# Reading a binder interface on a bacterial HPr domain

The target is an HPr domain-containing protein from bacteria: MAEKRITIKNKSGLHARPAAIFVQVANKYDSEIIVKKGKLEINGKSIMGILMLAAGKGSQVTLKVDGEDAEKAMAELEQVLAGELEEK

The binder is a 92-residue helical miniprotein, and this is its sequence at the outset: SIIERIREMLRKKFKGENSEDVKAIKEGVVEEISQYAKKGMSPKELAEMLEEYIKKAKKILKEEPGEDAEDIKALIKIIEAVREELKEMANQ

The predicted pose of the binder on its target:
Amino acid sequence: MAEKRITIKNKSGLHARPAAIFVQVANKYDSEIIVKKGKLEINGKSIMGILMLAAGKGSQVTLKVDGEDAEKAMAELEQVLAGELEEK
Amino acid sequence: SIIERIREMLRKKFKGENSEDVKAIKEGVVEEISQYAKKGMSPKELAEMLEEYIKKAKKILKEEPGEDAEDIKALIKIIEAVREELKEMANQ
Repeated sequence: MAEKRITIKNKSGLHARPAAIFVQVANKYDSEIIVKKGKLEINGKSIMGILMLAAGKGSQVTLKVDGEDAEKAMAELEQVLAGELEEK
Repeated sequence: SIIERIREMLRKKFKGENSEDVKAIKEGVVEEISQYAKKGMSPKELAEMLEEYIKKAKKILKEEPGEDAEDIKALIKIIEAVREELKEMANQ
């Protein structure tokens, strides 16, 4: 299991499009993915959950990834939160 | 299928709402529902799951009316519509 506290650097935060990208990336991996902000924990593969975090730029979230591909999933999800991966 | 009915209902009910944000939310919701349906969740179980999301989203909207409010409002409208369609399927 990998666990990391990440500051969101994406200028829009986890808004609709960045949230959709996050979920699309998360769904590529077999690992279980949990995103935590404060007391709220949500399934990182759920766009409904991600949007409810209301995690803006500068927010800290904890990303918990558990599975065989956890290291790859963590690395790519970090890039999404940094604003490095966008899909059109 | 469950997913085809939902997709068609959303297309009809939300035609004219063409923003990329709304489109991303719609597509993400449909994909999430599809995954739960593939795991064997019935229309009734899916509707109950969505009811819980609606409750949480409305609470967040009440407490955080800032820049995320439009995304959460769009989410609520979409999942309320999906929940109603699922309830109709469960009654058939």

HPr proteins are small phosphocarriers of the bacterial sugar-uptake system, and His15 is the residue that carries the phosphate. The binder covers this region. On the target, the site combines a helix face (Ala16, Arg17, Ala20, Val23, Gln24), a greasy patch (Ile47, Met48, Leu51, Met52), and loops around Ser12, His15, Ser46 and Ala54.

Binder helix 2 lies along Arg17, Ala16 and Ser46, with Glu20, Asp21, Ala24, Ile25 and Glu32 in contact. Helix 3 brings Leu50, Tyr53, Lys56, Ala57 and Ile60 to Met48 and Met52. Helix 4 sets Asp68 and Asp71 near His15, and Leu75 and Ile79 over the greasy patch.

Every structure and every binding outcome below is computed; none has been measured. Each step is compared with the template, meaning the best design so far.

## Step 1: Y53R and L75N

What do Y53R and L75N, made together in the starting design, do to binding?

They are predicted to weaken it, so the starting design remains the template. Tyr53 hydrogen-bonds to target Ser46 and rests on Met48 and Met52; Arg53 keeps only Met52. Leu75 covers Met48 and Leu51, while Asn75 keeps only Leu51. The binder also shifts on the target. A likely factor is that asparagine, being polar, suits this greasy patch less well than leucine, but the two changes are not separated.

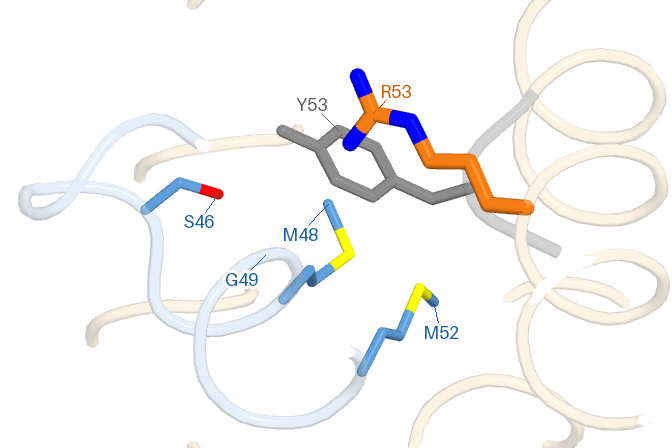
Close-up of Y53R near target Ser46, Met48, Gly49 and Met52, with the old side chain gray, the new one orange and the target's residues blue. In every panel, a dashed line is a polar contact in that particular model; the text follows the consensus of the predictions, so the two can differ.

## Step 2: A24I, Y53R and P65A

Say we engineer A24I, Y53R and P65A into the binder. Gain, loss, or no real change in binding?

A gain, by prediction, and this triple variant becomes the template. Ala24 touches only target Arg17; Ile24 reaches Ala16 as well, plausibly because its side chain is larger. Arg53 gives up Tyr53's hydrogen bond to Ser46 and its contact with Met52, but stays on Met48. Residue 65 sits in a loop with no steady target contact before or after. Elsewhere, Val29 now meets Met48, and Glu32 adds a hydrogen bond to the backbone of Met48. The three changes share the credit.

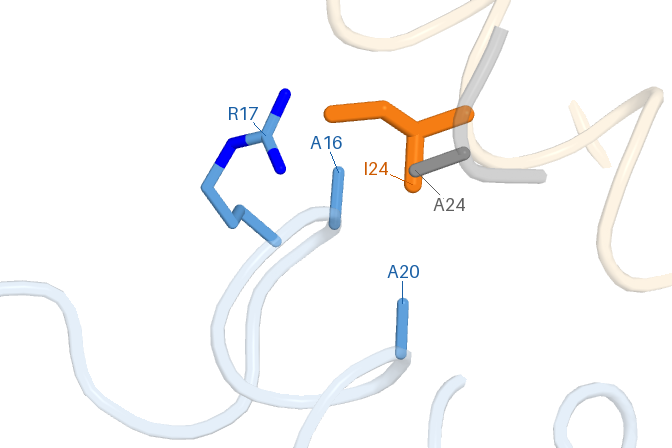
Close-up of A24I beside target Ala16, Arg17 and Ala20.

## Step 3: I24F, E32K and R53F

Characterise the binding outcome of I24F, E32K and R53F together.

Severely impaired binding is predicted, and the template stays. In the template, Ile24 lies on target Ala16 and Arg17, and Arg53 on Met48. Glu32 hydrogen-bonds to Ser46 and to the backbone of Ile47 and Met48. The model cannot place the variant reliably, so its new contacts cannot be read. Replacing a negative side chain with a positive one at the hydrogen-bonding position 32 may contribute, though no single change can be blamed.

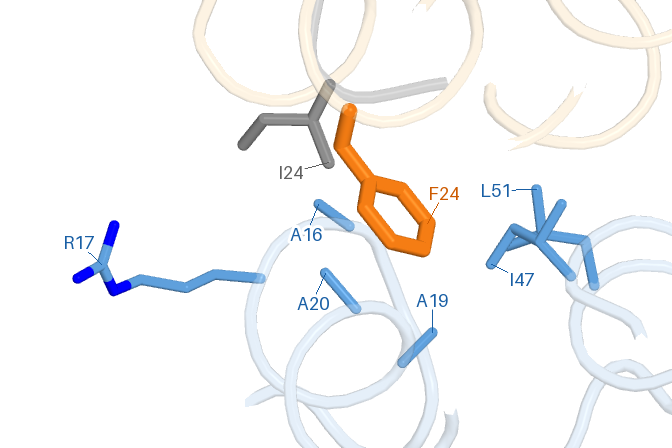
Close-up of I24F with target Ala16, Arg17, Ala19, Ala20, Ile47 and Leu51.

## Step 4: E20D and I25T

I wonder if you could help me understand the effect of E20D and I25T on how well the binder recognises the target.

Recognition is predicted to suffer, and the template is kept. Glu20 forms a salt bridge with target Arg17; Asp20 has the same charge on a shorter side chain and makes only slight contact. Ile25 nestles against Ala16 and Leu51, but the smaller, more polar Thr25 hardly meets either. Both losses probably matter. Asp71 also loses its hydrogen bond to the backbone of Ala16, while Ile60 gains contact with Leu40.

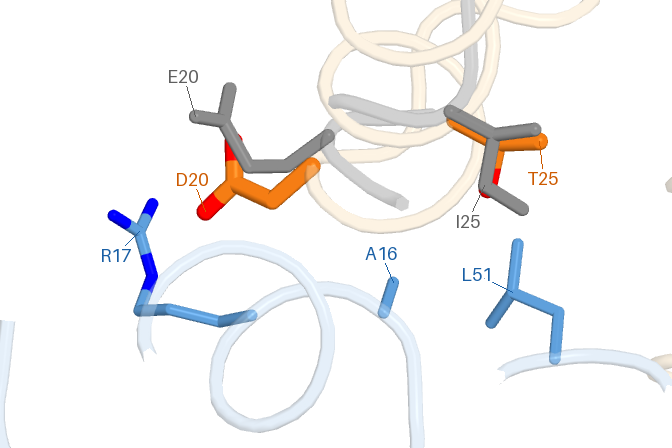
Close-up of I25T and E20D with target Ala16, Arg17 and Leu51.

## Step 5: V29L and D68Y

With respect to the target, would you kindly let me know whether the variant with V29L and D68Y is predicted to be an improvement on the template?

No, it is predicted to be a step backward, and the template stands. Leu29 keeps Val29's contact with target Met48. Asp68 touches only Ala54, whereas Tyr68 spreads over His15, Ala54, Ala55 and Gly56. More contact does not bring a better result here. Asp71 loses its contact with Leu51, but the contacts do not fully explain the decline.

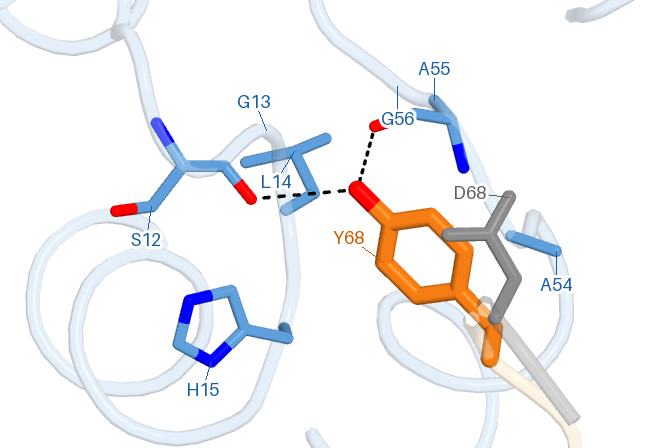
Close-up of D68Y among target Ser12, Gly13, Leu14, His15, Ala54, Ala55 and Gly56.

## Step 6: E32L, R53V and E64Y

What does the combination of E32L, R53V and E64Y do to binding?

It is predicted to weaken binding greatly, so the template does not change. Glu32 supplies hydrogen bonds to target Ser46 and to the backbone of Ile47 and Met48. Arg53 sits on Met48, and Glu64, in a loop, touches Ala54. The variant again has no trustworthy placement, so the fate of each contact is unknown. Leucine's side chain cannot hydrogen-bond, which makes E32L a plausible contributor, but not a proven sole cause.

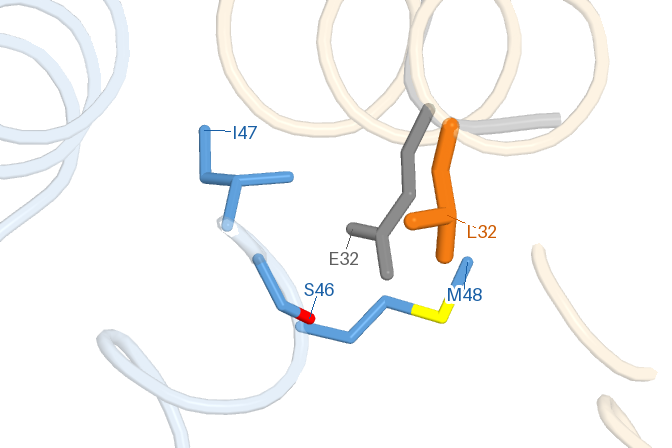
Close-up of E32L, laid onto the earlier design's pose, with target Ser46, Ile47 and Met48.

## Step 7: D21S and A57G

Say we engineer D21S and A57G into the binder. Gain, loss, or no real change in binding?

No real change is predicted, and the template is retained. Asp21 rests against target Ala16, and Ala57 against Met52. Ser21 and Gly57 are both smaller, and each leaves only a trace of its former contact. Since the pair costs little, these two contacts probably contribute modestly, although offsetting effects cannot be excluded.

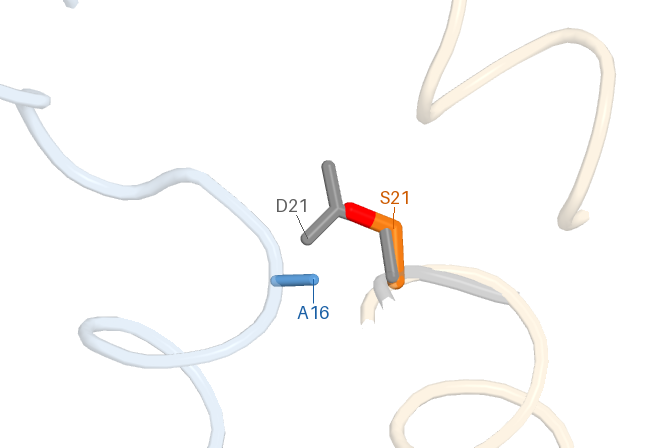
Close-up of D21S beside target Ala16.

## Step 8: E32Y and D68Q

Characterise the binding outcome of E32Y and D68Q.

Impaired binding is predicted, and the template carries on. Tyr32 still lies on target Met48 but loses all of Glu32's hydrogen bonds, to Ser46 and to the backbone of Ile47 and Met48. Gln68 keeps Ala54 and gains a hydrogen bond to the backbone of Ser12. Ile24 picks up Ala20 and Ile47, yet Val29 and Leu50 lose Met48, and Leu75 loses Leu51. The new polar contact at 68 apparently does not make up for the losses elsewhere.

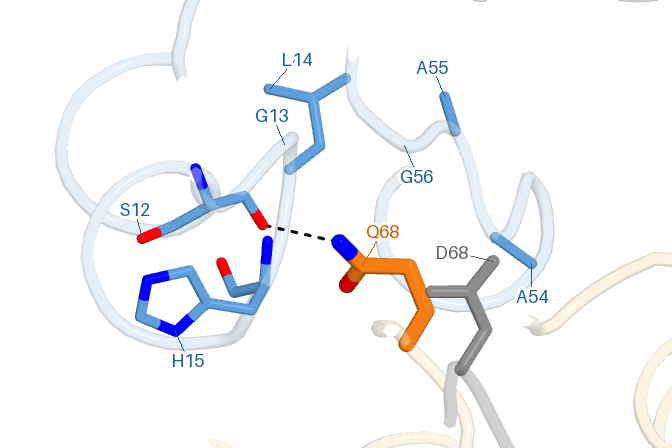
Close-up of D68Q with target Ser12, Gly13, Leu14, His15, Ala54, Ala55 and Gly56.

## Step 9: I24A and I79L

I wonder if you could help me understand the effect of I24A and I79L on how well the binder recognises the target.

Recognition is predicted to suffer, and the template keeps its place. Ile24 covers target Ala16 and Arg17; the smaller Ala24 retains only Arg17. Leu79 stays on Met48, just as Ile79 does, while Val29 loses that same methionine. The lost bulk at 24 is a reasonable suspect, but I79L has not been tested alone.

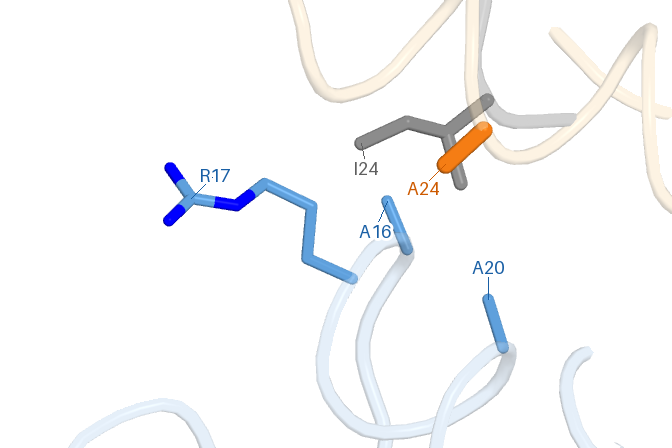
Close-up of I24A beside target Ala16, Arg17 and Ala20.

## Step 10: E20W and L50A

With respect to the target, would you kindly let me know whether the variant with E20W and L50A is predicted to be an improvement on the template?

No, a large step backward is predicted, and the template is unchanged. Trp20 still lies against target Arg17, but it is uncharged, so Glu20's salt bridge is gone. Leu50 sits on Met48, and the much smaller Ala50 has no steady contact. Glu32 also loses its hydrogen bond to the backbone of Ile47. Lost charge pairing and lost greasy contact probably both count, in unknown proportion.

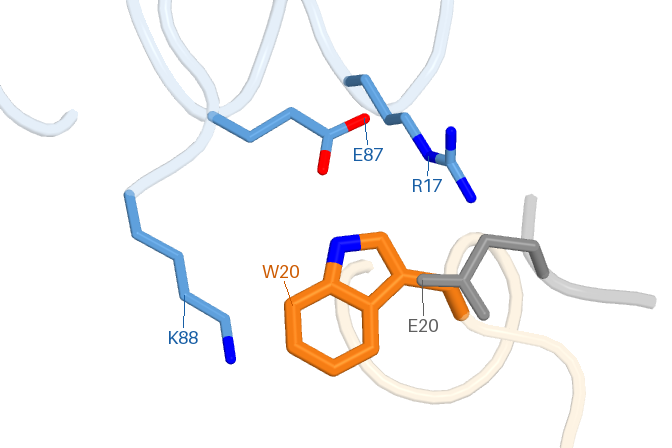
Close-up of E20W near target Arg17, Glu87 and Lys88.

## Step 11: G28E and D68L

What do G28E and D68L do to binding?

They are predicted to strengthen it, and the variant becomes the new template. Gly28 scarcely meets target Ile47. Glu28 lies on Ala20 and Ile47 and hydrogen-bonds to Gln24, which glycine, having no side chain, could not do. Leu68 keeps Asp68's contact with Ala54, and a greasy side chain plausibly suits that alanine better than a charged one. Glu67 gains contact with His15. In exchange, Val29 loses Met48, and Glu32 loses its hydrogen bond to that residue's backbone. The two changes share the credit.

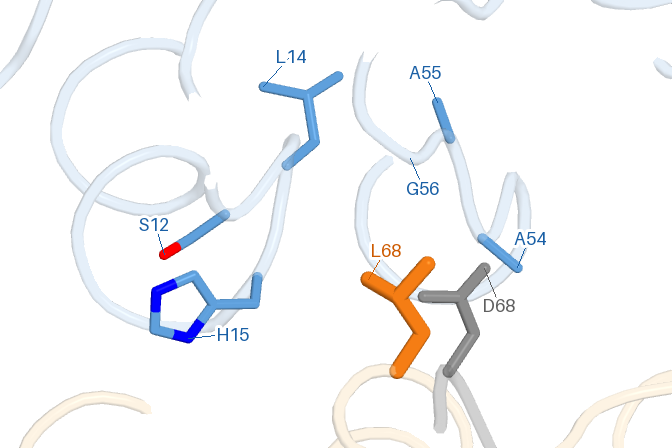
Close-up of D68L with target Ser12, Leu14, His15, Ala54, Ala55 and Gly56.

## Step 12: E28F, I60Y and D71H

Say we engineer E28F, I60Y and D71H into the binder. Gain, loss, or no real change in binding?

A large loss is predicted, and the template from step 11 stays. Phe28 touches target Ala20, Val23, Gln24 and Ile47, but gives up Glu28's hydrogen bond to Gln24. Tyr60 keeps Met52 and adds Leu40. Asp71 contacts His15, Ala16 and Leu51 and hydrogen-bonds to the backbone of Ala16; His71 keeps only His15. Two positions gain contacts and the design still fares badly, so the losses at 71 may weigh heavily.

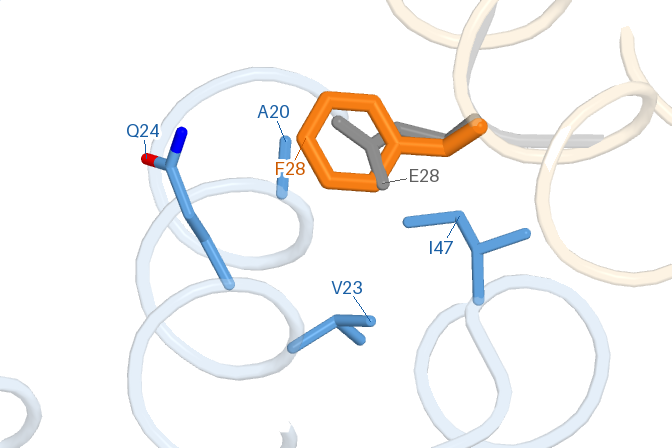
Close-up of E28F with target Ala20, Val23, Gln24 and Ile47.

## Step 13: E28R, I72Y and I79F

Characterise the binding outcome of E28R, I72Y and I79F.

Severely impaired binding is predicted, so the template holds. Glu28 contacts target Ala20 and Ile47 and hydrogen-bonds to Gln24. Ile72 only grazes Leu51 and Ala54, and Ile79 rests on Met48. The variant's placement is too uncertain to show what replaces these contacts. Charge reversal at 28 and added aromatic bulk at 72 and 79 are all possible causes, and nothing here separates them.

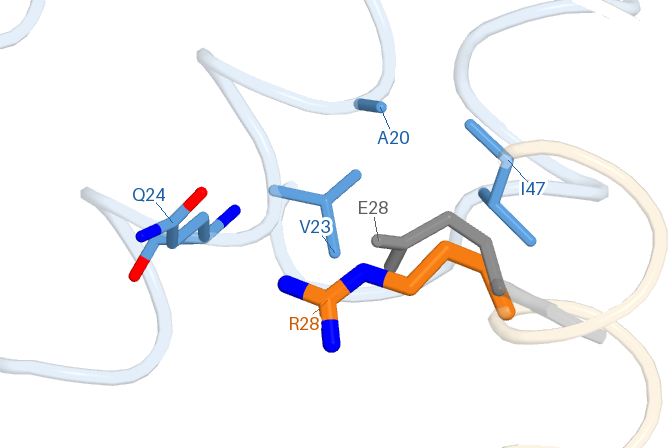
Close-up of E28R with target Ala20, Val23, Gln24 and Ile47.

## Step 14: I72L and L75N

I wonder if you could help me understand the effect of I72L and L75N on how well the binder recognises the target.

Recognition is predicted to suffer badly, and the template remains. Leu72 makes only marginal contact, as Ile72 does. Leu75 spans target Met48 and Leu51, but Asn75 keeps just Leu51, as in step 1. Lys56 loses Met52, Glu67 loses His15, and Asp71 loses its hydrogen bond to the backbone of Ala16. Small gains at Ile47, Leu40 and Gly56 do not compensate. Placing a polar side chain in a greasy patch is the likelier problem.

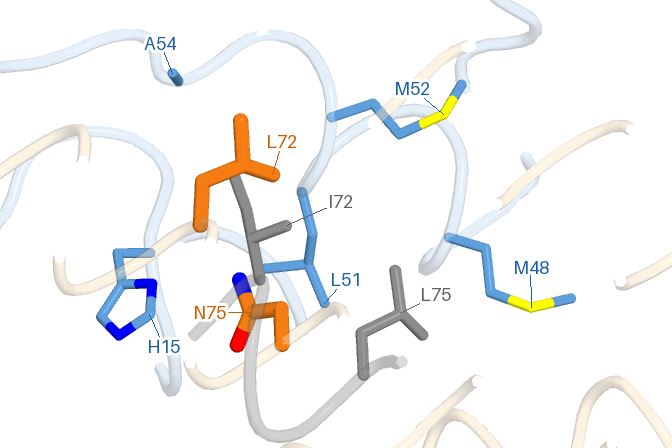
Close-up of L75N and I72L with target His15, Met48, Leu51, Met52 and Ala54.

## Step 15: I24A, I25L and E67S

With respect to the target, would you kindly let me know whether the variant with I24A, I25L and E67S is predicted to be an improvement on the template?

No, a step backward is predicted, and the template is kept. Ile24 lies on target Arg17, while Ala24 only brushes Ala20. Leu25 keeps Ala16 and Leu51 and adds Ile47. Glu67 packs against His15 and hydrogen-bonds to it; the shorter Ser67 is left with faint contact. Arg53 gains Met52, but Asp71 loses Leu51. The shortened side chains at 24 and 67 are the likelier causes.

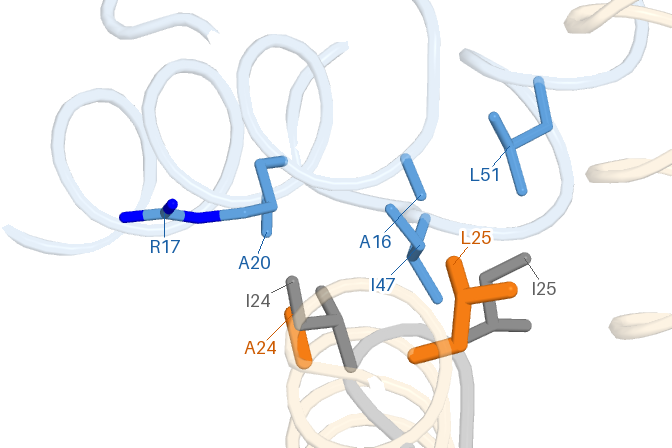
Close-up of I25L and I24A with target Ala16, Arg17, Ala20, Ile47 and Leu51.

## Step 16: R53L, E64L and E67Q

What does the combination of R53L, E64L and E67Q do to binding?

Nothing notable is predicted; binding holds steady, and the template is not replaced. Leu53 keeps target Met48 and adds Met52. Leu64 stays on Ala54, as Glu64 does. Gln67 remains against His15 but loses the hydrogen bond. Glu32 regains a hydrogen bond to the backbone of Met48, and Ile72 now meets Leu51. Gains and losses may simply offset each other.

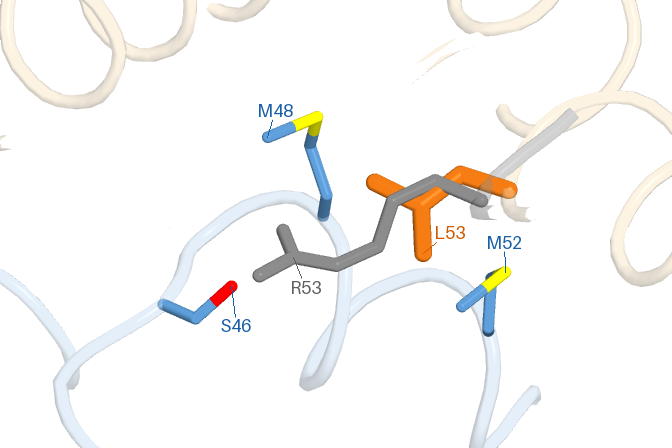
Close-up of R53L with target Ser46, Met48 and Met52.

## Step 17: E28S, L50F and K56G

Say we engineer E28S, L50F and K56G into the binder. Gain, loss, or no real change in binding?

A large loss is predicted, and the template is unchanged. Ser28 keeps target Ile47 but loses Ala20 and the hydrogen bond to Gln24. Phe50 stays on Met48. Lys56 lies along Met52, and Gly56, without a side chain, barely reaches it. Shorter side chains at 28 and 56 probably contribute, though the role of L50F is unresolved.

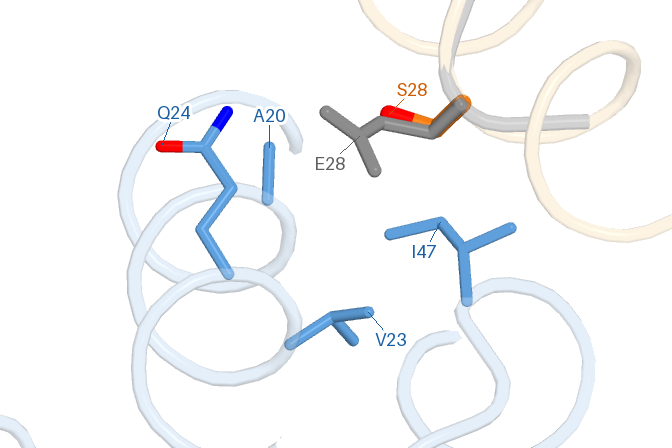
Close-up of E28S with target Ala20, Val23, Gln24 and Ile47.

## The design that comes out on top

The best design is the template set at step 11. It carries A24I, G28E, Y53R, P65A and D68L, and is predicted to bind far better than the starting design: SIIERIREMLRKKFKGENSEDVKIIKEEVVEEISQYAKKGMSPKELAEMLEERIKKAKKILKEEAGELAEDIKALIKIIEAVREELKEMANQ

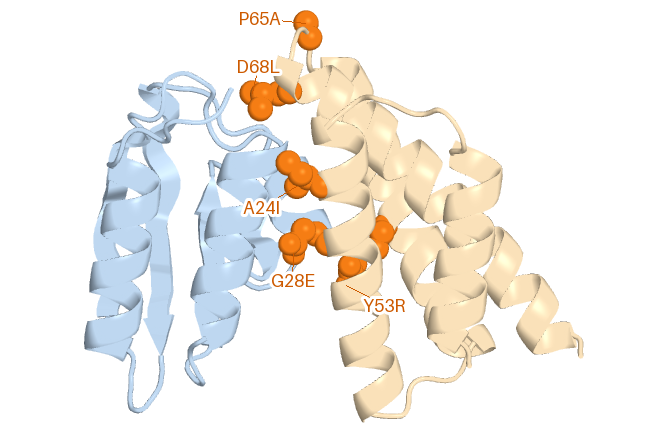
The whole final complex, with the target pale blue, the binder pale orange, and the side chains that differ from the start shown as orange spheres.

## What this target wants from a binder

The predictions favor a greasy core ringed by a few well-placed polar groups. Over target Met48, Leu51 and Met52, they favor aliphatic side chains at binder positions 50 and 75. Both variants with asparagine at 75 do worse, as do those with alanine or phenylalanine at 50, always alongside other changes. Position 25 favors an aliphatic residue against Ala16 and Leu51; threonine loses that contact. Isoleucine at 24 is in the best design, and every variant with alanine or phenylalanine there falls behind.

Glutamate at 32 has the steadiest support. Lysine, leucine and tyrosine all come with losses, and the one readable model, with tyrosine, lacks the hydrogen bonds to Ser46 and the nearby backbone. Glutamate at 20 suits Arg17, and aspartate at 71 suits the stretch from His15 to Ala16. Glutamate at 28 reaches Gln24, while phenylalanine, arginine and serine there all appear in much weaker variants.

At 68, next to Ala54, the predictions favor leucine over tyrosine or glutamine, even though those two make extra contacts. Some places look tolerant: 21 and 57 accept smaller residues, and 53 accepts arginine or leucine.

What to avoid, then, is polar residues in the methionine and leucine patch, loss of the glutamate at 32, and the assumption that more contact means better binding. Most changes were tested in combination, so the weight of any single position remains uncertain.